# Minibinder design against a Corynebacterium argentoratense Abi family protein

The target was an Abi family protein from Corynebacterium argentoratense, and the sequence used may represent a single domain. Its binding site was a largely helical surface, with hydrophobic side chains bordered by charged residues and loops.

Target sequence: MKRASSLEEQLSNLVQRGMVVDEPSDRRWLNNVSYYRLSGYWYGYRVLPPDTDPKNPQRLDSFVSGTSFSDVVALYEFDRKLRTLVHDALERIEVALRARVGELLLSKGKDTILKIH

Starting binder, 63 residues: DYAETVISILKQLRKDIEKLYYENYYPRRRFADDDGDDVVESFINIILKILDFLIEIFKELLN

The binder had two helices joined by a loop, and its first helix ran along the target from R100 to A74. Each variant was built on the incumbent, the best design up to that point. All structures and effects were computed, and none was measured by experiment.

## 1. L20→F and Y25→M

Carrying L20→F and Y25→M, the binder was predicted to bind worse than the starting design. In the first helix, L20 had nestled among target F78, K81, L82 and L85, whereas phenylalanine kept only F78 and K81. M25 retained the tyrosine's contacts with target L75 and F78 and added A74. A poorer fit at position 20 was plausible, but neither substitution was isolated.

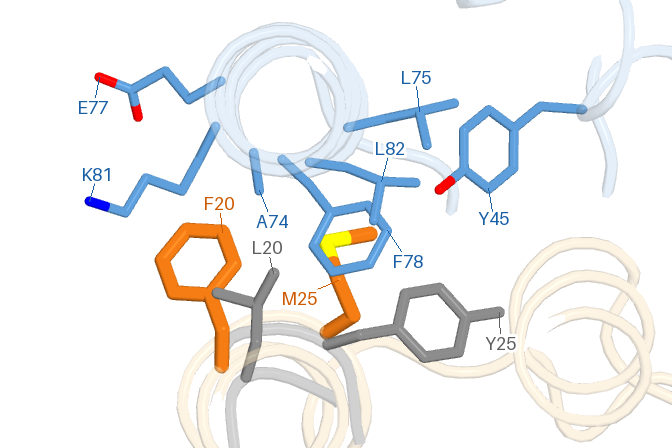
L20→F and Y25→M near target L75, F78, K81 and L82, with old side chains in gray, new ones in orange and target residues in blue. Dashes in these pictures mark polar contacts in a single prediction; only those that persist from model to model count as bonds in the text.

## 2. L13→F

L13→F was expected to weaken the complex. Both side chains met target L85, V86 and A89 from the middle of the first helix, but binder V6 lost target I93 and binder I9 lost A89. The larger ring may have propped the helix away from the surface.

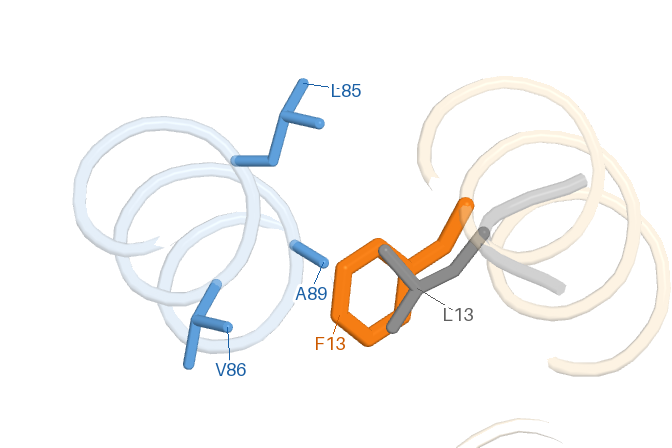
L13→F beside target L85, V86 and A89.

## 3. I17→V and R28→K

The predicted affinity of the variant with I17→V and R28→K came out behind the incumbent's. Binder V17 still touched target L82, while K28 kept the arginine's contact with target A74 and added a salt bridge to E77. These contacts did not explain the decline.

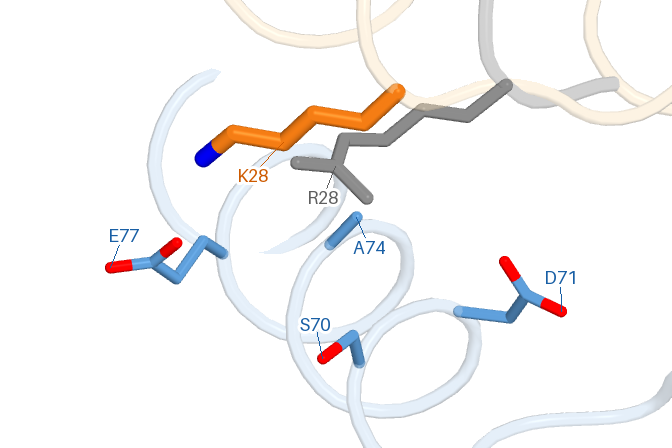
R28→K near target D71, A74 and E77.

## 4. R30→S and N45→S

One would expect the variant with R30→S and N45→S to bind about as tightly as the incumbent. In the binder's loop, serine gave up the arginine's contact with target Y45, hydrogen bond to the G66 backbone and salt bridge with D71. Binder position 45 had no lasting contact either way, and binder I44 gained target L82. Exposed polar interactions compete with water, which may be why their loss cost little.

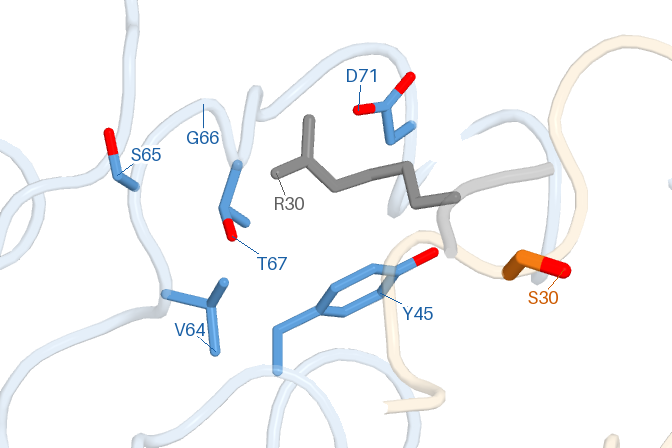
R30→S near target Y45, G66 and D71.

## 5. D16→S and I17→A

D16→S with I17→A was predicted to be strongly unfavorable. Binder S16 touched target L85 as the aspartate had, but A17 only grazed L82 and L85, where isoleucine had rested against L82. Binder Q12 gained a hydrogen bond to target R92. Lost hydrophobic bulk at position 17 was a likely cause, though D16→S could have contributed.

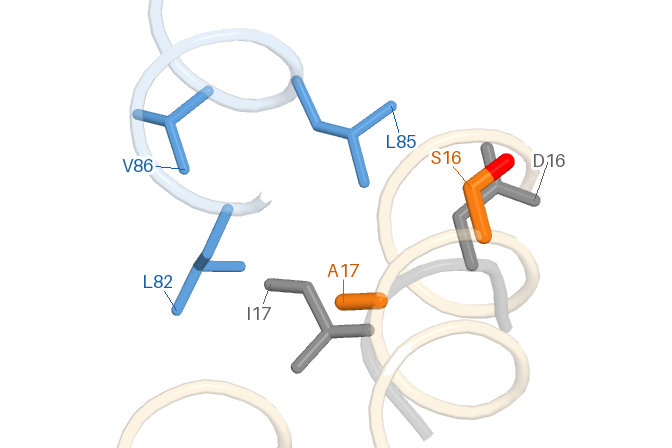
D16→S and I17→A beside target L82, L85 and V86.

## 6. Y2→W

According to the prediction, the Y2→W variant bound much as the incumbent did. At the start of the binder's first helix, either ring lay against target L97 and R100, so the larger one found no new partner.

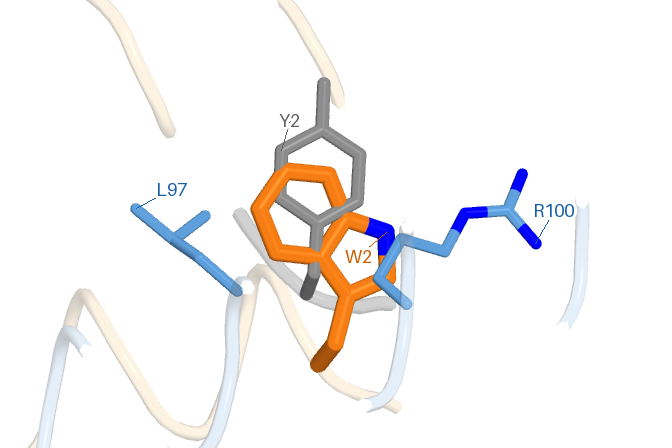
Y2→W beside target L97 and R100.

## 7. G36→V

Carrying G36→V, the binder was predicted to bind better than the incumbent. Glycine, early in the second helix, had made no persistent contact, whereas valine reached target G44 and Y45. Binder F43 also gained target L82, while binder Y25 lost L75. The benefit probably came from covering more surface with a nonpolar side chain. This variant became the incumbent.

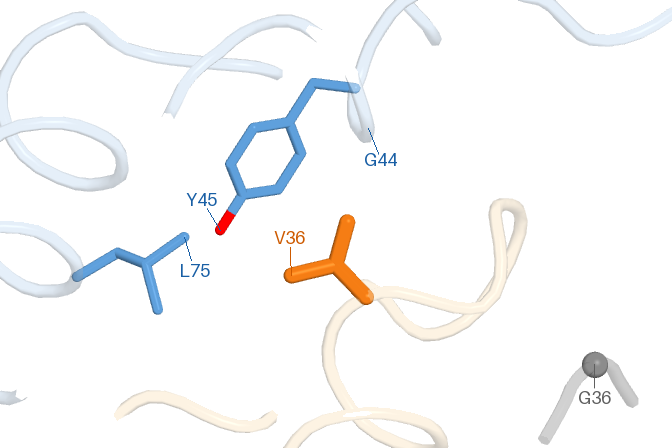
G36→V near target G44, Y45 and L75, with the old binder superimposed on the new pose.

## 8. Y2→W with V36 in place

Y2→W was expected to leave the complex essentially as strong as before. In this incumbent, binder Y2 lay against target A96, A99, R100 and E103, while tryptophan met L97 and R100. The exchange of partners brought no clear advantage.

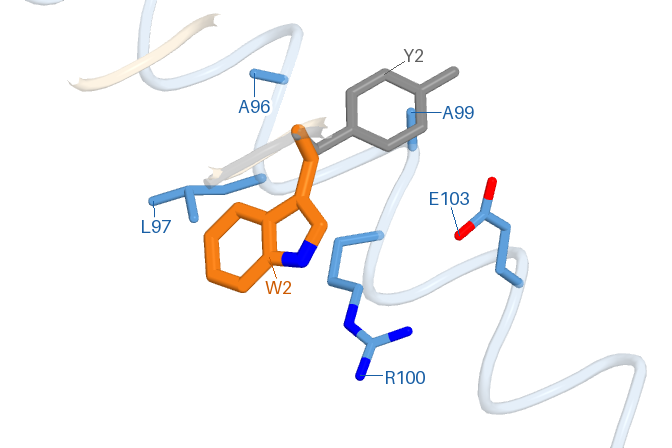
Y2→W among target A96, L97, A99, R100 and E103.

## 9. L13→F and Y25→V

The computed affinity of the variant with L13→F and Y25→V fell behind the incumbent's. Binder position 13 kept target L85, V86 and A89, and position 25 kept F78. Binder Y21 lost target F78, while binder N24 gained a hydrogen bond to K81. Since L13→F had been unfavorable alone, the role of Y25→V remained unclear.

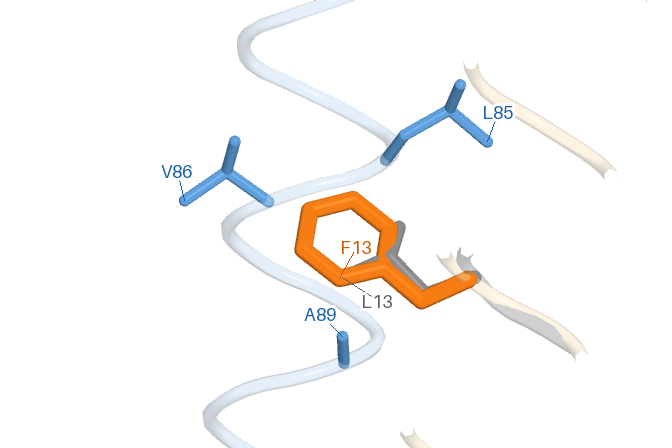
L13→F next to target L85, V86 and A89.

## 10. Y2→A and D34→G

One would expect the variant with Y2→A and D34→G to hold the target about as tightly as the incumbent. Of the tyrosine's partners, binder A2 kept only target R100, although binder T5 picked up A96. In the loop, glycine lost the aspartate's faint contact with target Y45. A ring at position 2 therefore appeared dispensable.

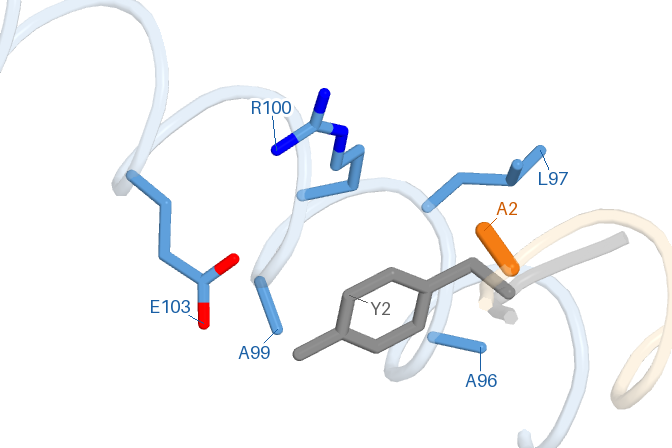
Y2→A near target A96, R100 and E103.

## 11. I17→V

I17→V was predicted to have no appreciable effect. Valine, one carbon smaller but still branched and hydrophobic, maintained the contact with target L82. This hinted that variant 3 had suffered from R28→K or from the pairing, although the incumbent had since changed.

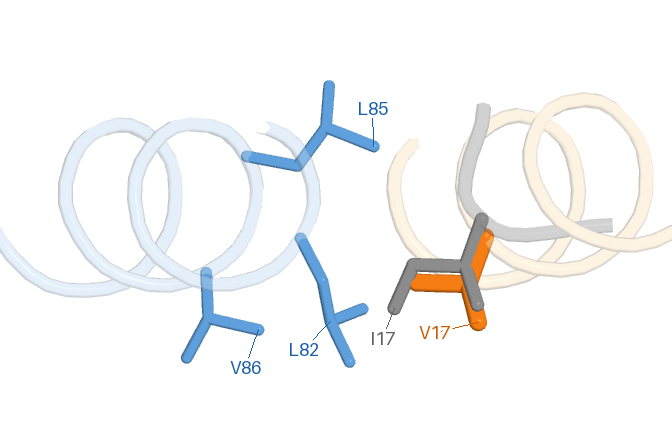
I17→V beside target L82, L85 and V86.

## 12. Y2→D and F43→P

According to the prediction, the variant with Y2→D and F43→P bound far worse than the incumbent. Binder D2 kept target R100 but placed a negative charge near E103. P43 lost the phenylalanine's contact with target L82, and binder V36 lost G44. Proline may have distorted the second helix, but its effect could not be separated from charge repulsion.

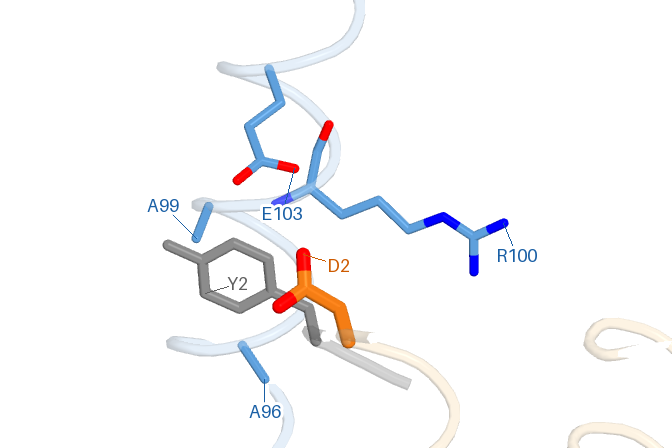
Y2→D near target R100 and E103.

## 13. L13→F and D34→P

Carrying L13→F and D34→P, the binder was predicted to bind far worse than the incumbent. F13 kept the leucine's partners, but as in variant 2, binder V6 and I9 lost target I93 and A89, respectively. P34 no longer brushed target Y45. Since glycine had been tolerated at position 34, any added penalty may have come from proline restricting the loop.

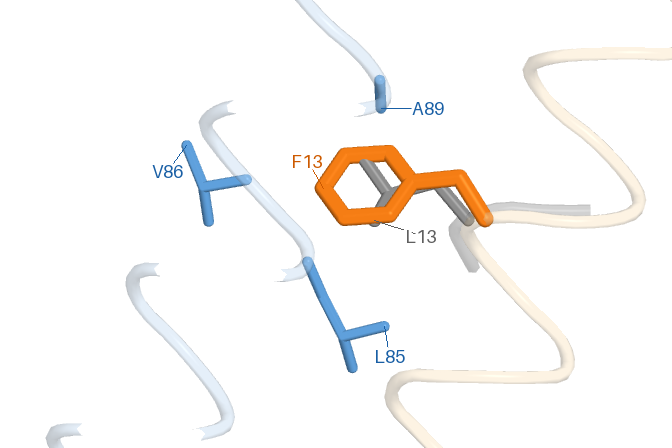
L13→F alongside target L85, V86 and A89.

## 14. D16→W and F58→K

D16→W with F58→K was expected to weaken the complex greatly. Binder D16 had rested on target L85, and F58, in the second helix, had just reached L97. The variant could not be placed reliably on the target, so its contacts were unknown. Crowding by tryptophan or disruption of the binder's core by lysine were both conjectures.

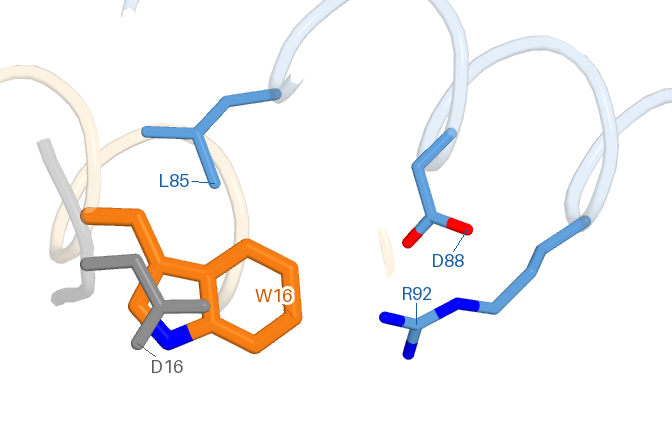
D16→W near target L85, D88 and R92.

## 15. Y2→W and N24→W

The predicted affinity of the variant with Y2→W and N24→W came out ahead of the incumbent's. Binder N24, late in the first helix, had only skimmed target F78 and K81, whereas tryptophan spread across A74, E77, F78 and K81. Binder Y25 gained target A74 and L75, binder R30 formed a salt bridge with D22, and binder R28 lost A74. W2 met target L97 and R100, as in variant 8.

Because Y2→W alone had been neutral on the same incumbent, N24→W was the likely source of the gain. Its broad ring could cover both target F78 and the aliphatic stems of the nearby charged residues. Both substitutions passed into the new incumbent.

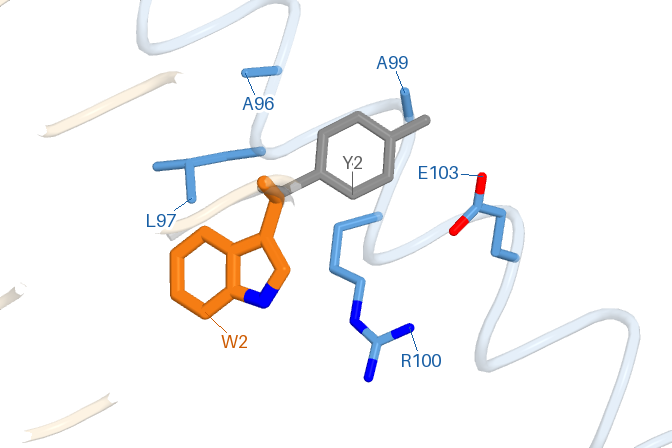
Y2→W near target A96, L97, R100 and E103.

## 16. Q12→R and R30→S

One would expect the variant with Q12→R and R30→S to bind about as well as the incumbent. Binder Q12 had been free of lasting contacts, and arginine brought a like charge near target R92. Binder R30 had formed salt bridges with target D22 and E23, touched S68 and hydrogen-bonded to S70 and D71. Serine instead touched Y45 and D71, hydrogen-bonding to the latter. Binder A32 and D33 gained target G66 and Y45, respectively, so the loop may have compensated by resettling.

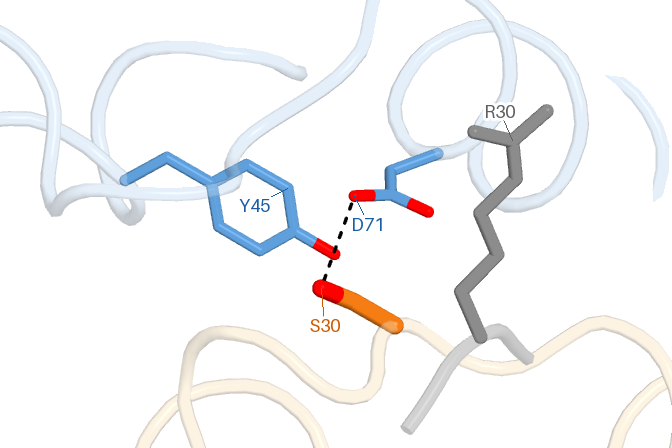
R30→S near target Y45 and D71, with the old binder overlaid on the new pose.

## 17. V6→I and K59→E

V6→I with K59→E was computed to make little difference. Binder I6 kept the valine's contact with target I93 and extended to L97, without evident benefit. Position 59, in the second helix, stayed clear of the target with either charge.

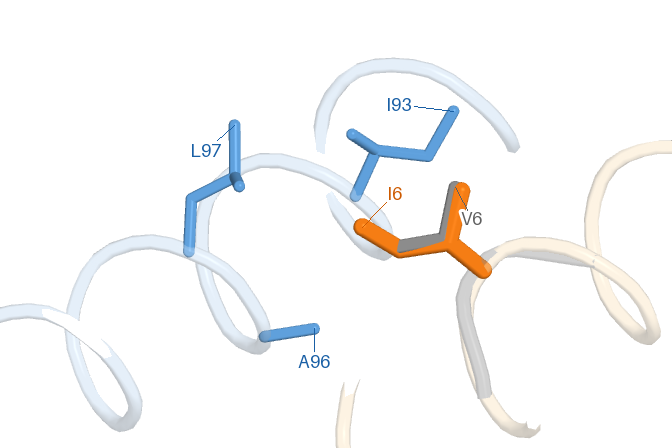
V6→I beside target I93, A96 and L97.

## 18. Y25→I and R30→V

According to the prediction, the variant with Y25→I and R30→V bound worse than the incumbent. Binder I25 kept target L75 and F78 but lost A74, V30 lost all the arginine's interactions, and binder Y21 lost F78. Binder R28 gained target A74, a hydrogen bond to S70 and a salt bridge with D71. Earlier tolerance of R30→S cast suspicion on Y25→I, though valine might have suited the loop less well than serine.

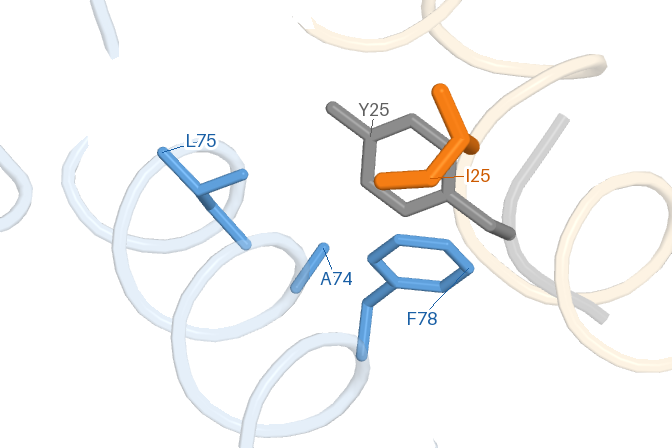
Y25→I beside target A74, L75 and F78.

## 19. S42→K

Carrying S42→K, the binder was predicted to bind like the incumbent. Neither side chain at this second-helix position engaged the target, which probably explained the tolerance. Binder F31 gained target G66 to no clear effect.

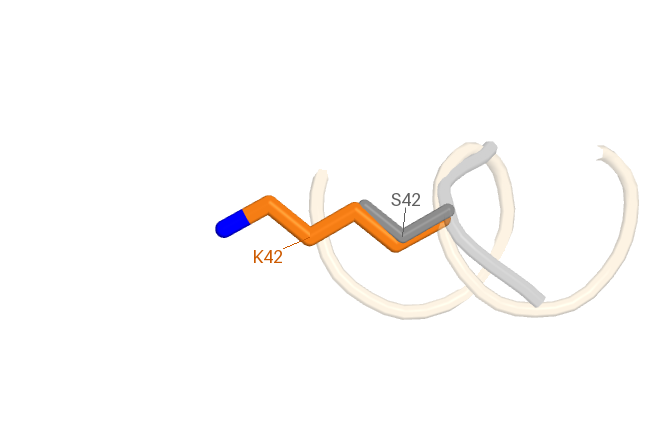
S42→K, with no target residue close enough to be drawn.

## The final design

Variant 15 was the best overall, carrying Y2→W, N24→W and G36→V. It was predicted to bind far better than the starting design, with a confidently modelled interface.

Final binder: DWAETVISILKQLRKDIEKLYYEWYYPRRRFADDDVDDVVESFINIILKILDFLIEIFKELLN

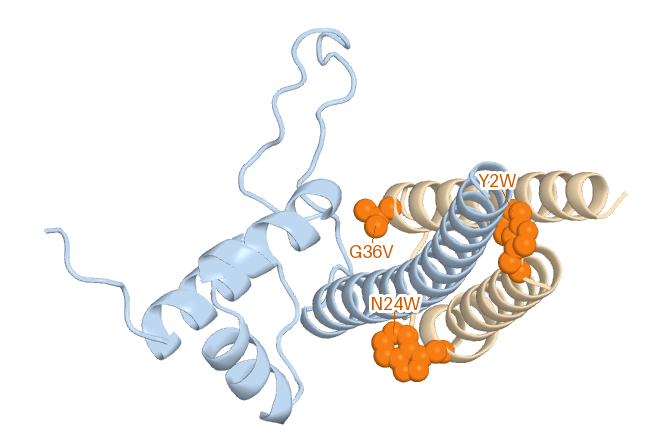
The final complex, with the target in pale blue, the binder in pale orange and side chains that differ from the start as orange spheres.

## What the target wanted from a binder

The predictions favored aliphatic side chains along the target's hydrophobic strip: binder V6, I9 and L10 at I93, L13 at L85, V86 and A89, isoleucine or valine at position 17 against L82, and L20 between F78 and L85. Target F78 was further enclosed by binder Y21, Y25, V40 and I44. The gains came with nonpolar side chains at previously underused positions, namely V36 against target G44 and Y45, and W24 across A74, E77, F78 and K81.

Binder position 2 accepted tyrosine, tryptophan or alanine, and the salt bridges of binder R30 appeared dispensable. The clearest thing to avoid was phenylalanine at position 13. With less certainty, because the substitutions came in pairs, the predictions also disfavored replacing binder L20, Y25 or R28, shrinking I17 to alanine, introducing proline at position 34 or 43, placing an acid near target E103, and combining D16→W with F58→K.